# Antibody Fv variants against a Salmonella enterica sulfate transporter

Target, from the Salmonella enterica sulfate transporter: MTPQLTWTREAGTLMLAGELDQDVLTPLWDARVEAMTGVTRIDLSQISRVDTGGLALLAHLVNQAKKTGQCRVAVWR

Starting Fv, with heavy chain (HC) and light chain (LC) each numbered sequentially: VH: QVQLVQSGAEVRKPGASVKVSCKASGDTFLILPTSWVRQAPGQGLEWMGGILPANDEANYAQAFQGRVTITANESTSTAYMELSSLRSEDTAIYYCAREIGIREGLEYWGAGTLVTVSS VL: DIQMTQSPSTLSASIGDRVTITCRASEGIDNYLAWYQQKPGKAPKLLIYKASRLQSGAPSRFSGSGSGTDFTLTISSLQPDDFATYYCQQDYTEILTFGGGTKLEIK

In silico complex, binder last:
Amino acid sequence: MTPQLTWTREAGTLMLAGELDQDVLTPLWDARVEAMTGVTRIDLSQISRVDTGGLALLAHLVNQAKKTGQCRVAVWR
Amino acid sequence: QVQLVQSGAEVRKPGASVKVSCKASGDTFLILPTSWVRQAPGQGLEWMGGILPANDEANYAQAFQGRVTITANESTSTAYMELSSLRSEDTAIYYCAREIGIREGLEYWGAGTLVTVSS
Amino acid sequence: DIQMTQSPSTLSASIGDRVTITCRASEGIDNYLAWYQQKPGKAPKLLIYKASRLQSGAPSRFSGSGSGTDFTLTISSLQPDDFATYYCQQDYTEILTFGGGTKLEIK
């Protein structure tokens, strides 16, 4: 099984899906500025697994977004 | 590794309030919920509420709505639970608990804080 | 709030027995169900998450199954260390709820 991470952005929400894993997070890290443009909400409800590297990435994204505005995190549906 | 260090035992009279603290070690306090769970003597586990510090937003079990306030201080990685209008049936051990993943269960638990309410 | 109904409330069993504990949710919770073990005077310990995923460090004789509303914790061959109280808990919503518990006693 190959870990996969996907994301989409709609109406200020960055929606993540799949596994937020150290092995697959590099594309999101590389795209972080573009992916977070205009984002005030990160939706994690479709994340099935996360490791410590993925949590560190999330903390970074949230901290950066809070410096320029509000950023809320949705964990549940 | 996450450790949760809770404040010490409390004795209160009926009608008073109590505030229990839970200091988390580790680096993910902001994005993972912290829950408060109590257990009266000989009784089961009762979830009271939880907070997601990134949102500064708490959620409460219906039974505790209006009596419990849960807050977090991001700079000290500390969550707080305050229960007001105490009654003898609020005598219990109060636990804080935290996930290390997203919706992957409460992996880490504090040692508990005994709150005794007696007249 | 989602109600979690656990049965039986007390279960007597002998070492070596196969033990089954059930948990029913008042509405569908997919597989967002955890099982905990608690011994007197101690905090609960996570055994199973996502209905069937064995937590690191938990003995392999523990297994979980189910989805939707009906869930089962199974101990394949009961050991002395397994006499404890077991709780299910859903984390499908932001309002978590525990089952009433099952006390597993030595027969």

All structures and effects here are computed predictions, and real binding may differ.

## 1. HC positions 28 and 55

Changing HC threonine 28 to phenylalanine and HC asparagine 55 to tryptophan makes predicted affinity fall sharply. In the starting design, our first baseline, Thr28 rests on target Leu55, while Asn55 lies against target Arg72 and Val73 and hydrogen-bonds to the latter's backbone. The variant cannot be placed reliably, so its contacts offer no explanation.

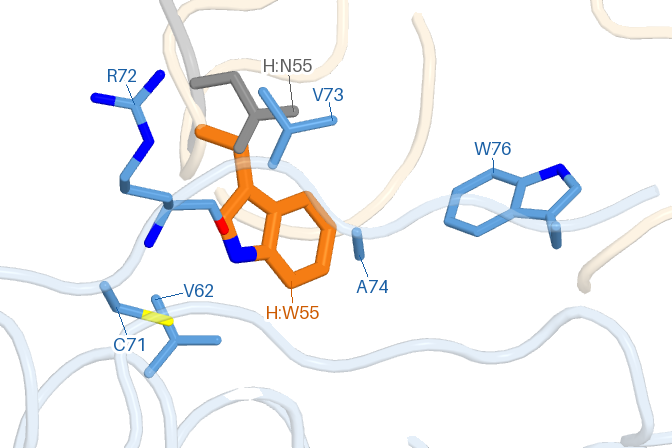
HC asparagine 55 to tryptophan near target Arg72 and Val73, with the old side chain gray, the new one orange and target residues blue. Each close-up shows one of several predicted models, with close polar atoms joined by dashes; the description keeps to bonds found in a majority of the models.

## 2. HC positions 28 and 54

With HC threonine 28 to phenylalanine and HC alanine 54 to valine, predicted affinity rises greatly. The ring reaches beyond target Leu55 to cover Thr52, Ala56 and Ala59 on the same helix. Position 54 trades a backbone hydrogen bond to target Lys66 for hydrophobic contact with Val73. Either could help, and both enter the baseline. In hindsight, tryptophan is the likelier problem in variant 1.

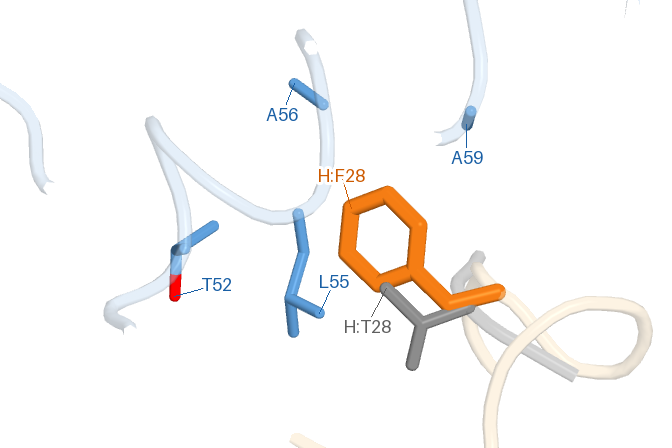
HC threonine 28 to phenylalanine beside target Thr52, Leu55, Ala56 and Ala59.

## 3. HC position 30 and LC position 96

Predicted affinity increases with HC leucine 30 to aspartate plus LC leucine 96 to phenylalanine. Phe96 meets target Trp76, where leucine had no stable contact, plausibly adding aromatic packing. Asp30, like the leucine before it, only grazes target Lys66, though its charge is complementary. Both replacements carry forward.

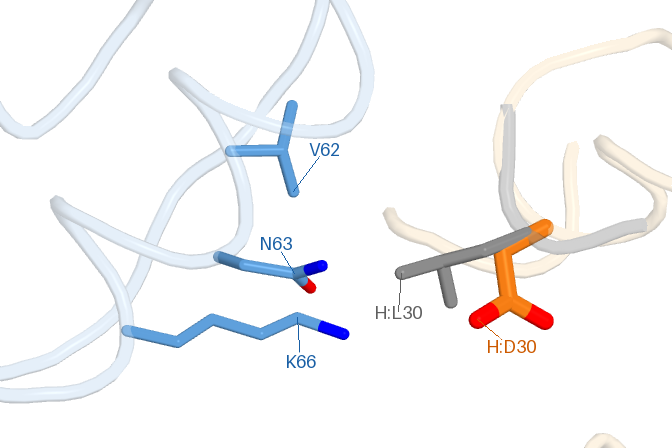
HC leucine 30 to aspartate near target Val62, Asn63 and Lys66.

## 4. HC positions 28 and 104

HC phenylalanine 28 to proline, paired with HC glutamate 104 to valine, lowers predicted affinity. Proline keeps only target Ala59 from the helical patch. Valine loses glutamate's hydrogen bond to the backbone of target Val50 and merely brushes Ser48. Either loss could matter, and the baseline stands.

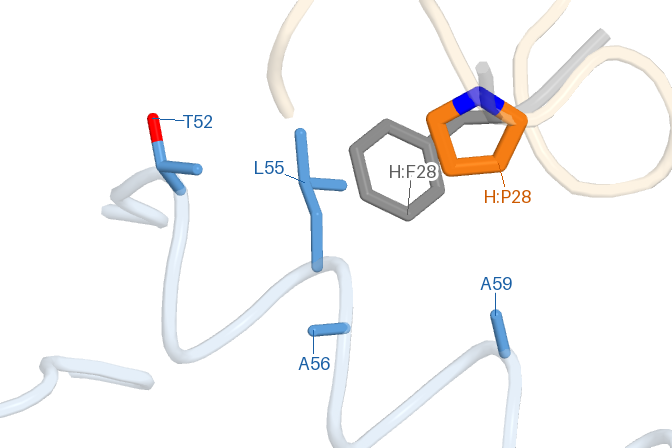
HC phenylalanine 28 to proline beside target Leu55 and Ala59.

## 5. HC position 28 and LC position 32

Combine HC phenylalanine 28 to valine with LC tyrosine 32 to histidine, and predicted affinity falls steeply. Valine reaches only target Leu55. Histidine packs against and hydrogen-bonds to target Arg77, where tyrosine had no lasting contact, but hydrogen bonds elsewhere to target Val50 and Trp76 disappear. The gains apparently cannot cover the losses.

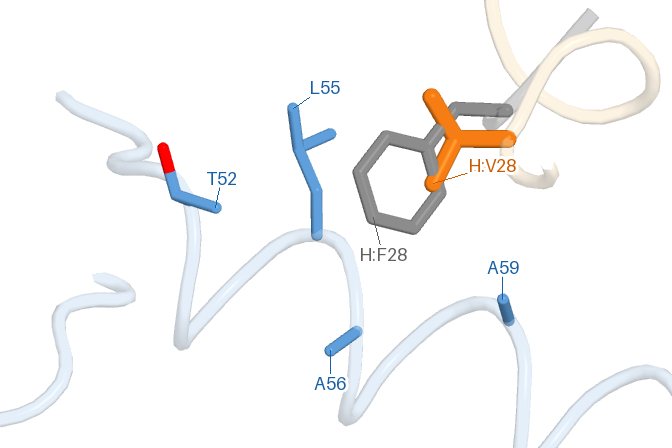
HC phenylalanine 28 to valine beside target Leu55, Ala56 and Ala59.

## 6. HC positions 52 and 57

Replacing HC leucine 52 with valine and HC glutamate 57 with glycine decreases predicted affinity. Leu52 packed against target Val73, and Glu57 formed a salt bridge with target Arg72. Neither smaller residue keeps a stable contact, suggesting that this strand needs side chains with enough reach.

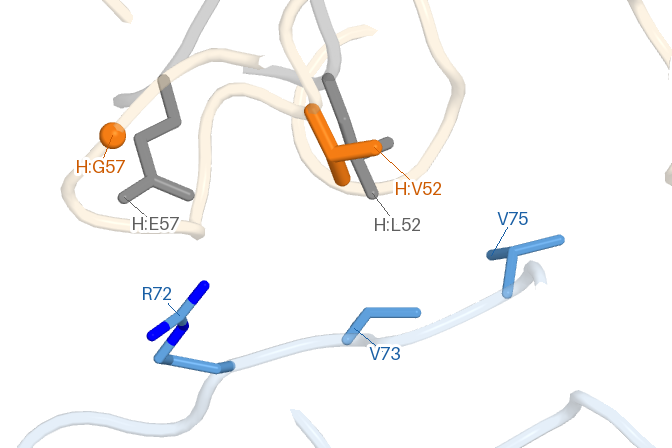
HC leucine 52 to valine and glutamate 57 to glycine near target Arg72, Val73 and Val75.

## 7. HC position 28

On its own, HC phenylalanine 28 to leucine causes a large fall in predicted affinity. Leucine retains target Leu55 but loses Thr52, Ala56 and Ala59. Hydrophobicity alone seems insufficient: the small alanines probably leave a shallow surface that a broad ring covers better.

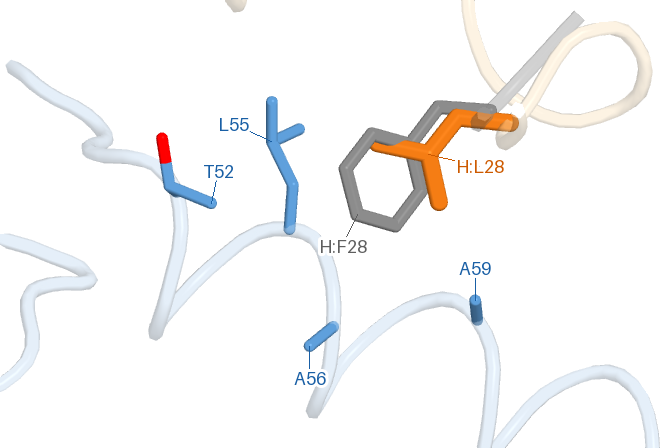
HC phenylalanine 28 to leucine beside target Thr52, Leu55, Ala56 and Ala59.

## 8. HC position 28

Predicted affinity decreases sharply with HC phenylalanine 28 to serine. Small and polar, serine hardly reaches target Leu55 and leaves the rest of the ring's patch uncovered. HC Ile31 also exchanges target Leu55 for Val62, so the effect appears to spread along the loop.

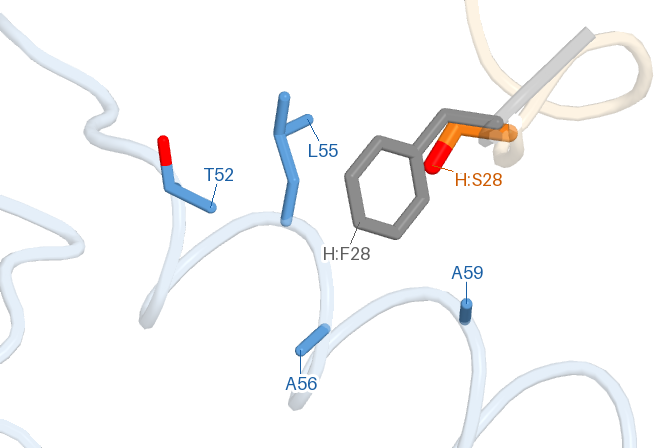
HC phenylalanine 28 to serine beside target Leu55, Ala56 and Ala59.

## 9. HC position 57

HC glutamate 57 to proline brings a steep fall in predicted affinity. The salt bridge to target Arg72 goes, as do backbone hydrogen bonds from LC Asp91 and Thr93 to target Trp76. Glycine also removed the bridge in the less damaging variant 6, so proline's rigid backbone may add a further cost.

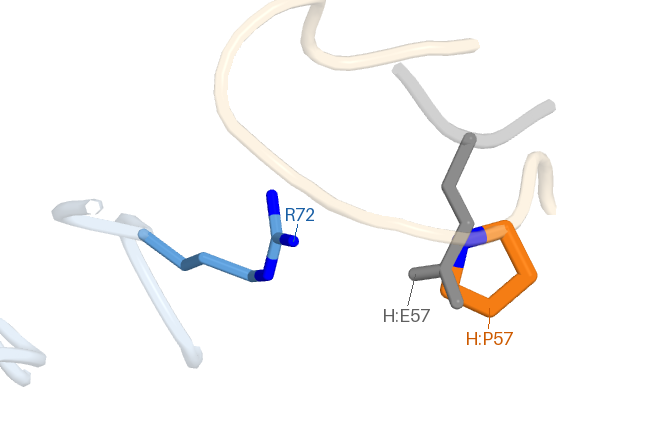
HC glutamate 57 to proline near target Arg72.

## 10. HC positions 28 and 100

When HC phenylalanine 28 to valine accompanies HC isoleucine 100 to methionine, predicted affinity falls far below the baseline. Valine only skims target Leu55 and Ala59, while position 100 stays marginal to Leu55 with either side chain. The missing ring is the likelier cause.

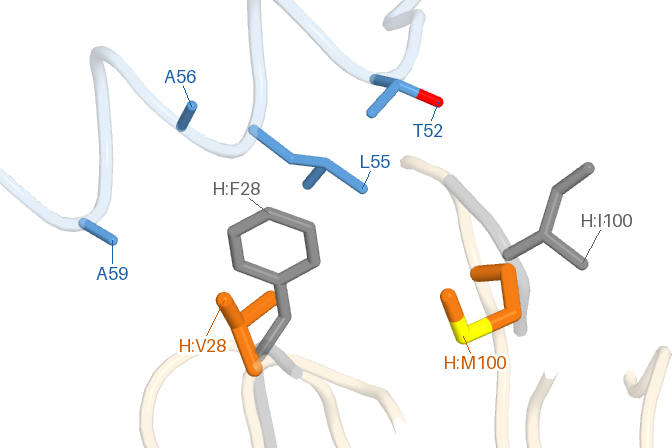
HC phenylalanine 28 to valine and isoleucine 100 to methionine near target Leu55 and Ala59.

## 11. HC position 107

HC glutamate 107 to glycine increases predicted affinity and joins the baseline. Neither residue has a stable target contact, so the effect looks indirect, perhaps through letting CDR-H3 resettle. HC Ile102 gains a backbone-to-backbone hydrogen bond with target Val50, and HC Glu104 gains a salt bridge with target Arg49. Some packing is lost, including HC Phe28 against target Thr52.

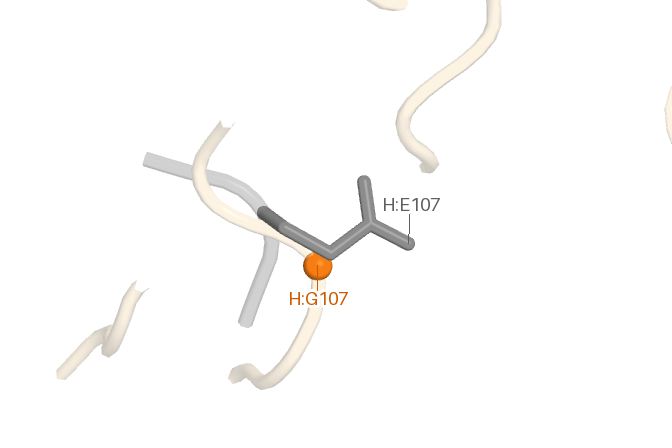
HC glutamate 107 to glycine, with no target residue close enough to show.

## 12. HC positions 33 and 100

Predicted affinity is essentially unchanged by HC proline 33 to phenylalanine with HC isoleucine 100 to glycine. Position 33 still rests against target Trp76, and position 100 still only grazes target Leu55. CDR-H3 gains packing on target Leu44, Leu55 and Val75 but loses its new bonds to Arg49 and Val50, possibly an even trade. Neither replacement is kept.

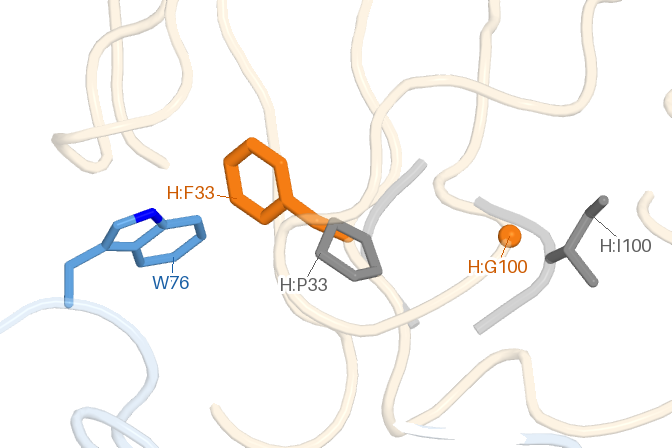
HC proline 33 to phenylalanine and isoleucine 100 to glycine, with target Trp76 shown.

## 13. HC positions 28 and 33

Together, HC phenylalanine 28 to leucine and HC proline 33 to isoleucine decrease predicted affinity. Leucine again reaches only target Leu55, and position 33 moves from target Trp76 to Arg77. The Fv shifts on the target and rearranges its CDR-H2 contacts, making individual effects hard to separate.

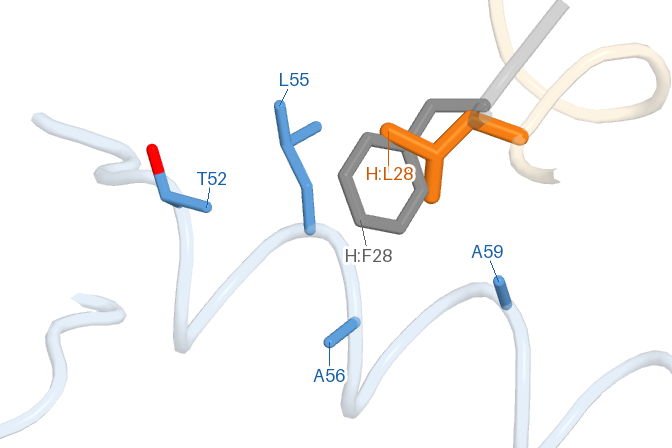
HC phenylalanine 28 to leucine beside target Leu55, Ala56 and Ala59.

## 14. HC position 28 and LC position 93

A large decrease in predicted affinity follows HC phenylalanine 28 to serine plus LC threonine 93 to aspartate. Serine again gives up most of the helix contact, and position 93 loses its backbone hydrogen bond to target Trp76. Serine alone was very costly in variant 8, so aspartate's share is unclear.

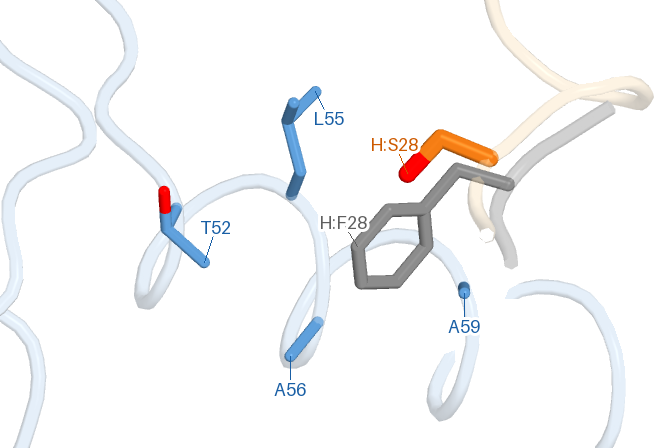
HC phenylalanine 28 to serine beside target Leu55, Ala56 and Ala59.

## 15. LC position 53

With LC arginine 53 to asparagine, predicted affinity falls markedly. Arginine formed a salt bridge with target Glu19 and lay against target Arg49, despite their like charges. Shorter, neutral asparagine holds neither, and HC Ile102 loses its hydrogen bond to target Val50. The attraction and packing seem to outweigh the nearby repulsion.

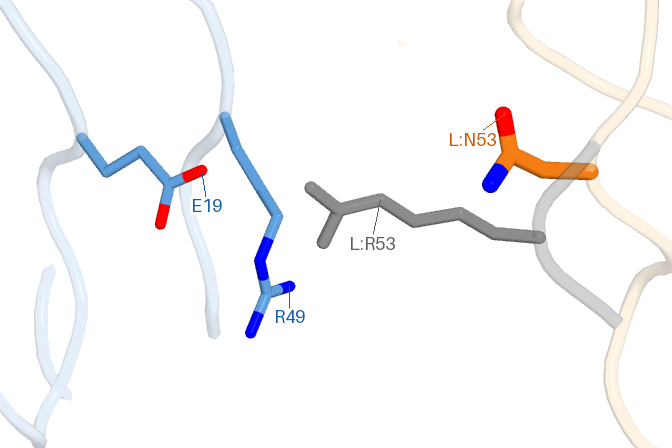
LC arginine 53 to asparagine near target Glu19 and Arg49.

## 16. HC position 31 and LC position 91

Introducing HC isoleucine 31 to phenylalanine and LC aspartate 91 to phenylalanine greatly decreases predicted affinity. Position 31 keeps target Leu58 and Ala59 but swaps Leu55 for Val62, while position 91 remains marginal to target Trp76. HC Phe28 leaves target Ala59, and HC Asp30 and Glu74 lose their salt bridges to target Lys66. The added bulk may unsettle the fit along the helix.

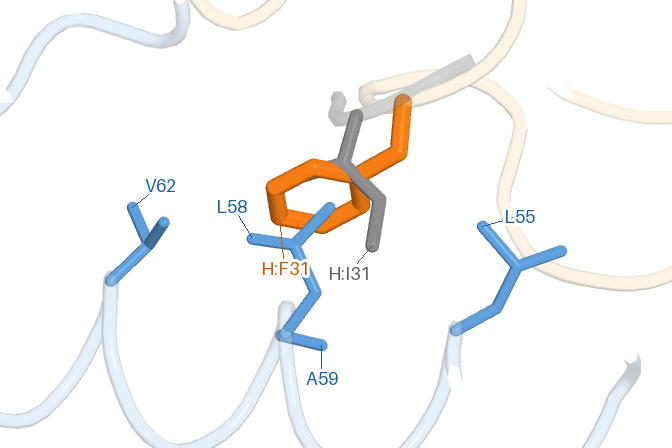
HC isoleucine 31 to phenylalanine beside target Leu55, Leu58, Ala59 and Val62.

## What this target wants

Variant 11 is the best design, with predicted affinity far above the start and a confidently modelled interface. It carries HC Phe28, Asp30, Val54 and Gly107, plus LC Phe96.

Final sequence: VH: QVQLVQSGAEVRKPGASVKVSCKASGDFFDILPTSWVRQAPGQGLEWMGGILPVNDEANYAQAFQGRVTITANESTSTAYMELSSLRSEDTAIYYCAREIGIREGLGYWGAGTLVTVSS VL: DIQMTQSPSTLSASIGDRVTITCRASEGIDNYLAWYQQKPGKAPKLLIYKASRLQSGAPSRFSGSGSGTDFTLTISSLQPDDFATYYCQQDYTEIFTFGGGTKLEIK

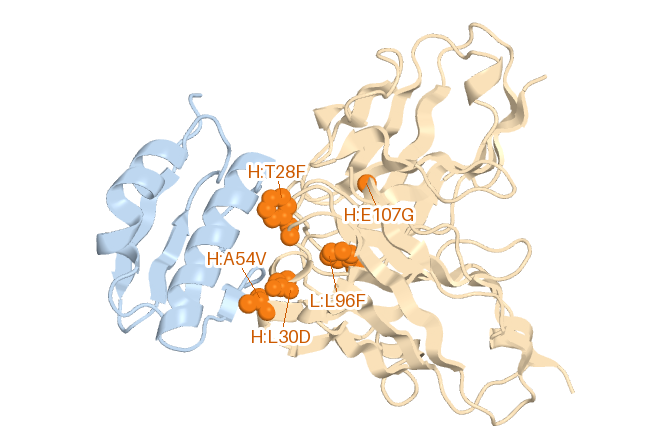
The final complex, with the target pale blue, the binder pale orange and side chains that differ from the start as orange spheres.

The predictions favor hydrophobic coverage of the target helix around Leu55, Ala56, Leu58 and Ala59, with phenylalanine at HC 28 and the aliphatic HC Ile31 and Leu32 alongside. Target Val73 is met by HC Leu52 and Val54, with HC Asn55 hydrogen-bonding to its backbone. Target Trp76 sits against HC Pro33 and LC Phe96, although those two positions were only changed in combinations.

Around these patches, the predictions favor complementary charges: HC Glu57 for target Arg72, LC Arg53 for target Glu19, HC Glu104 for target Arg49, and HC Asp30 and Glu74 for target Lys66. Glycine at HC 107 appears to help indirectly, supporting HC Ile102 against target Val50.

They argue against smaller, nonaromatic residues at HC 28, proline at HC 57 and asparagine at LC 53. Added aromatic bulk at HC 31, HC 55 or LC 91 also looks risky, though none of those replacements was tested alone.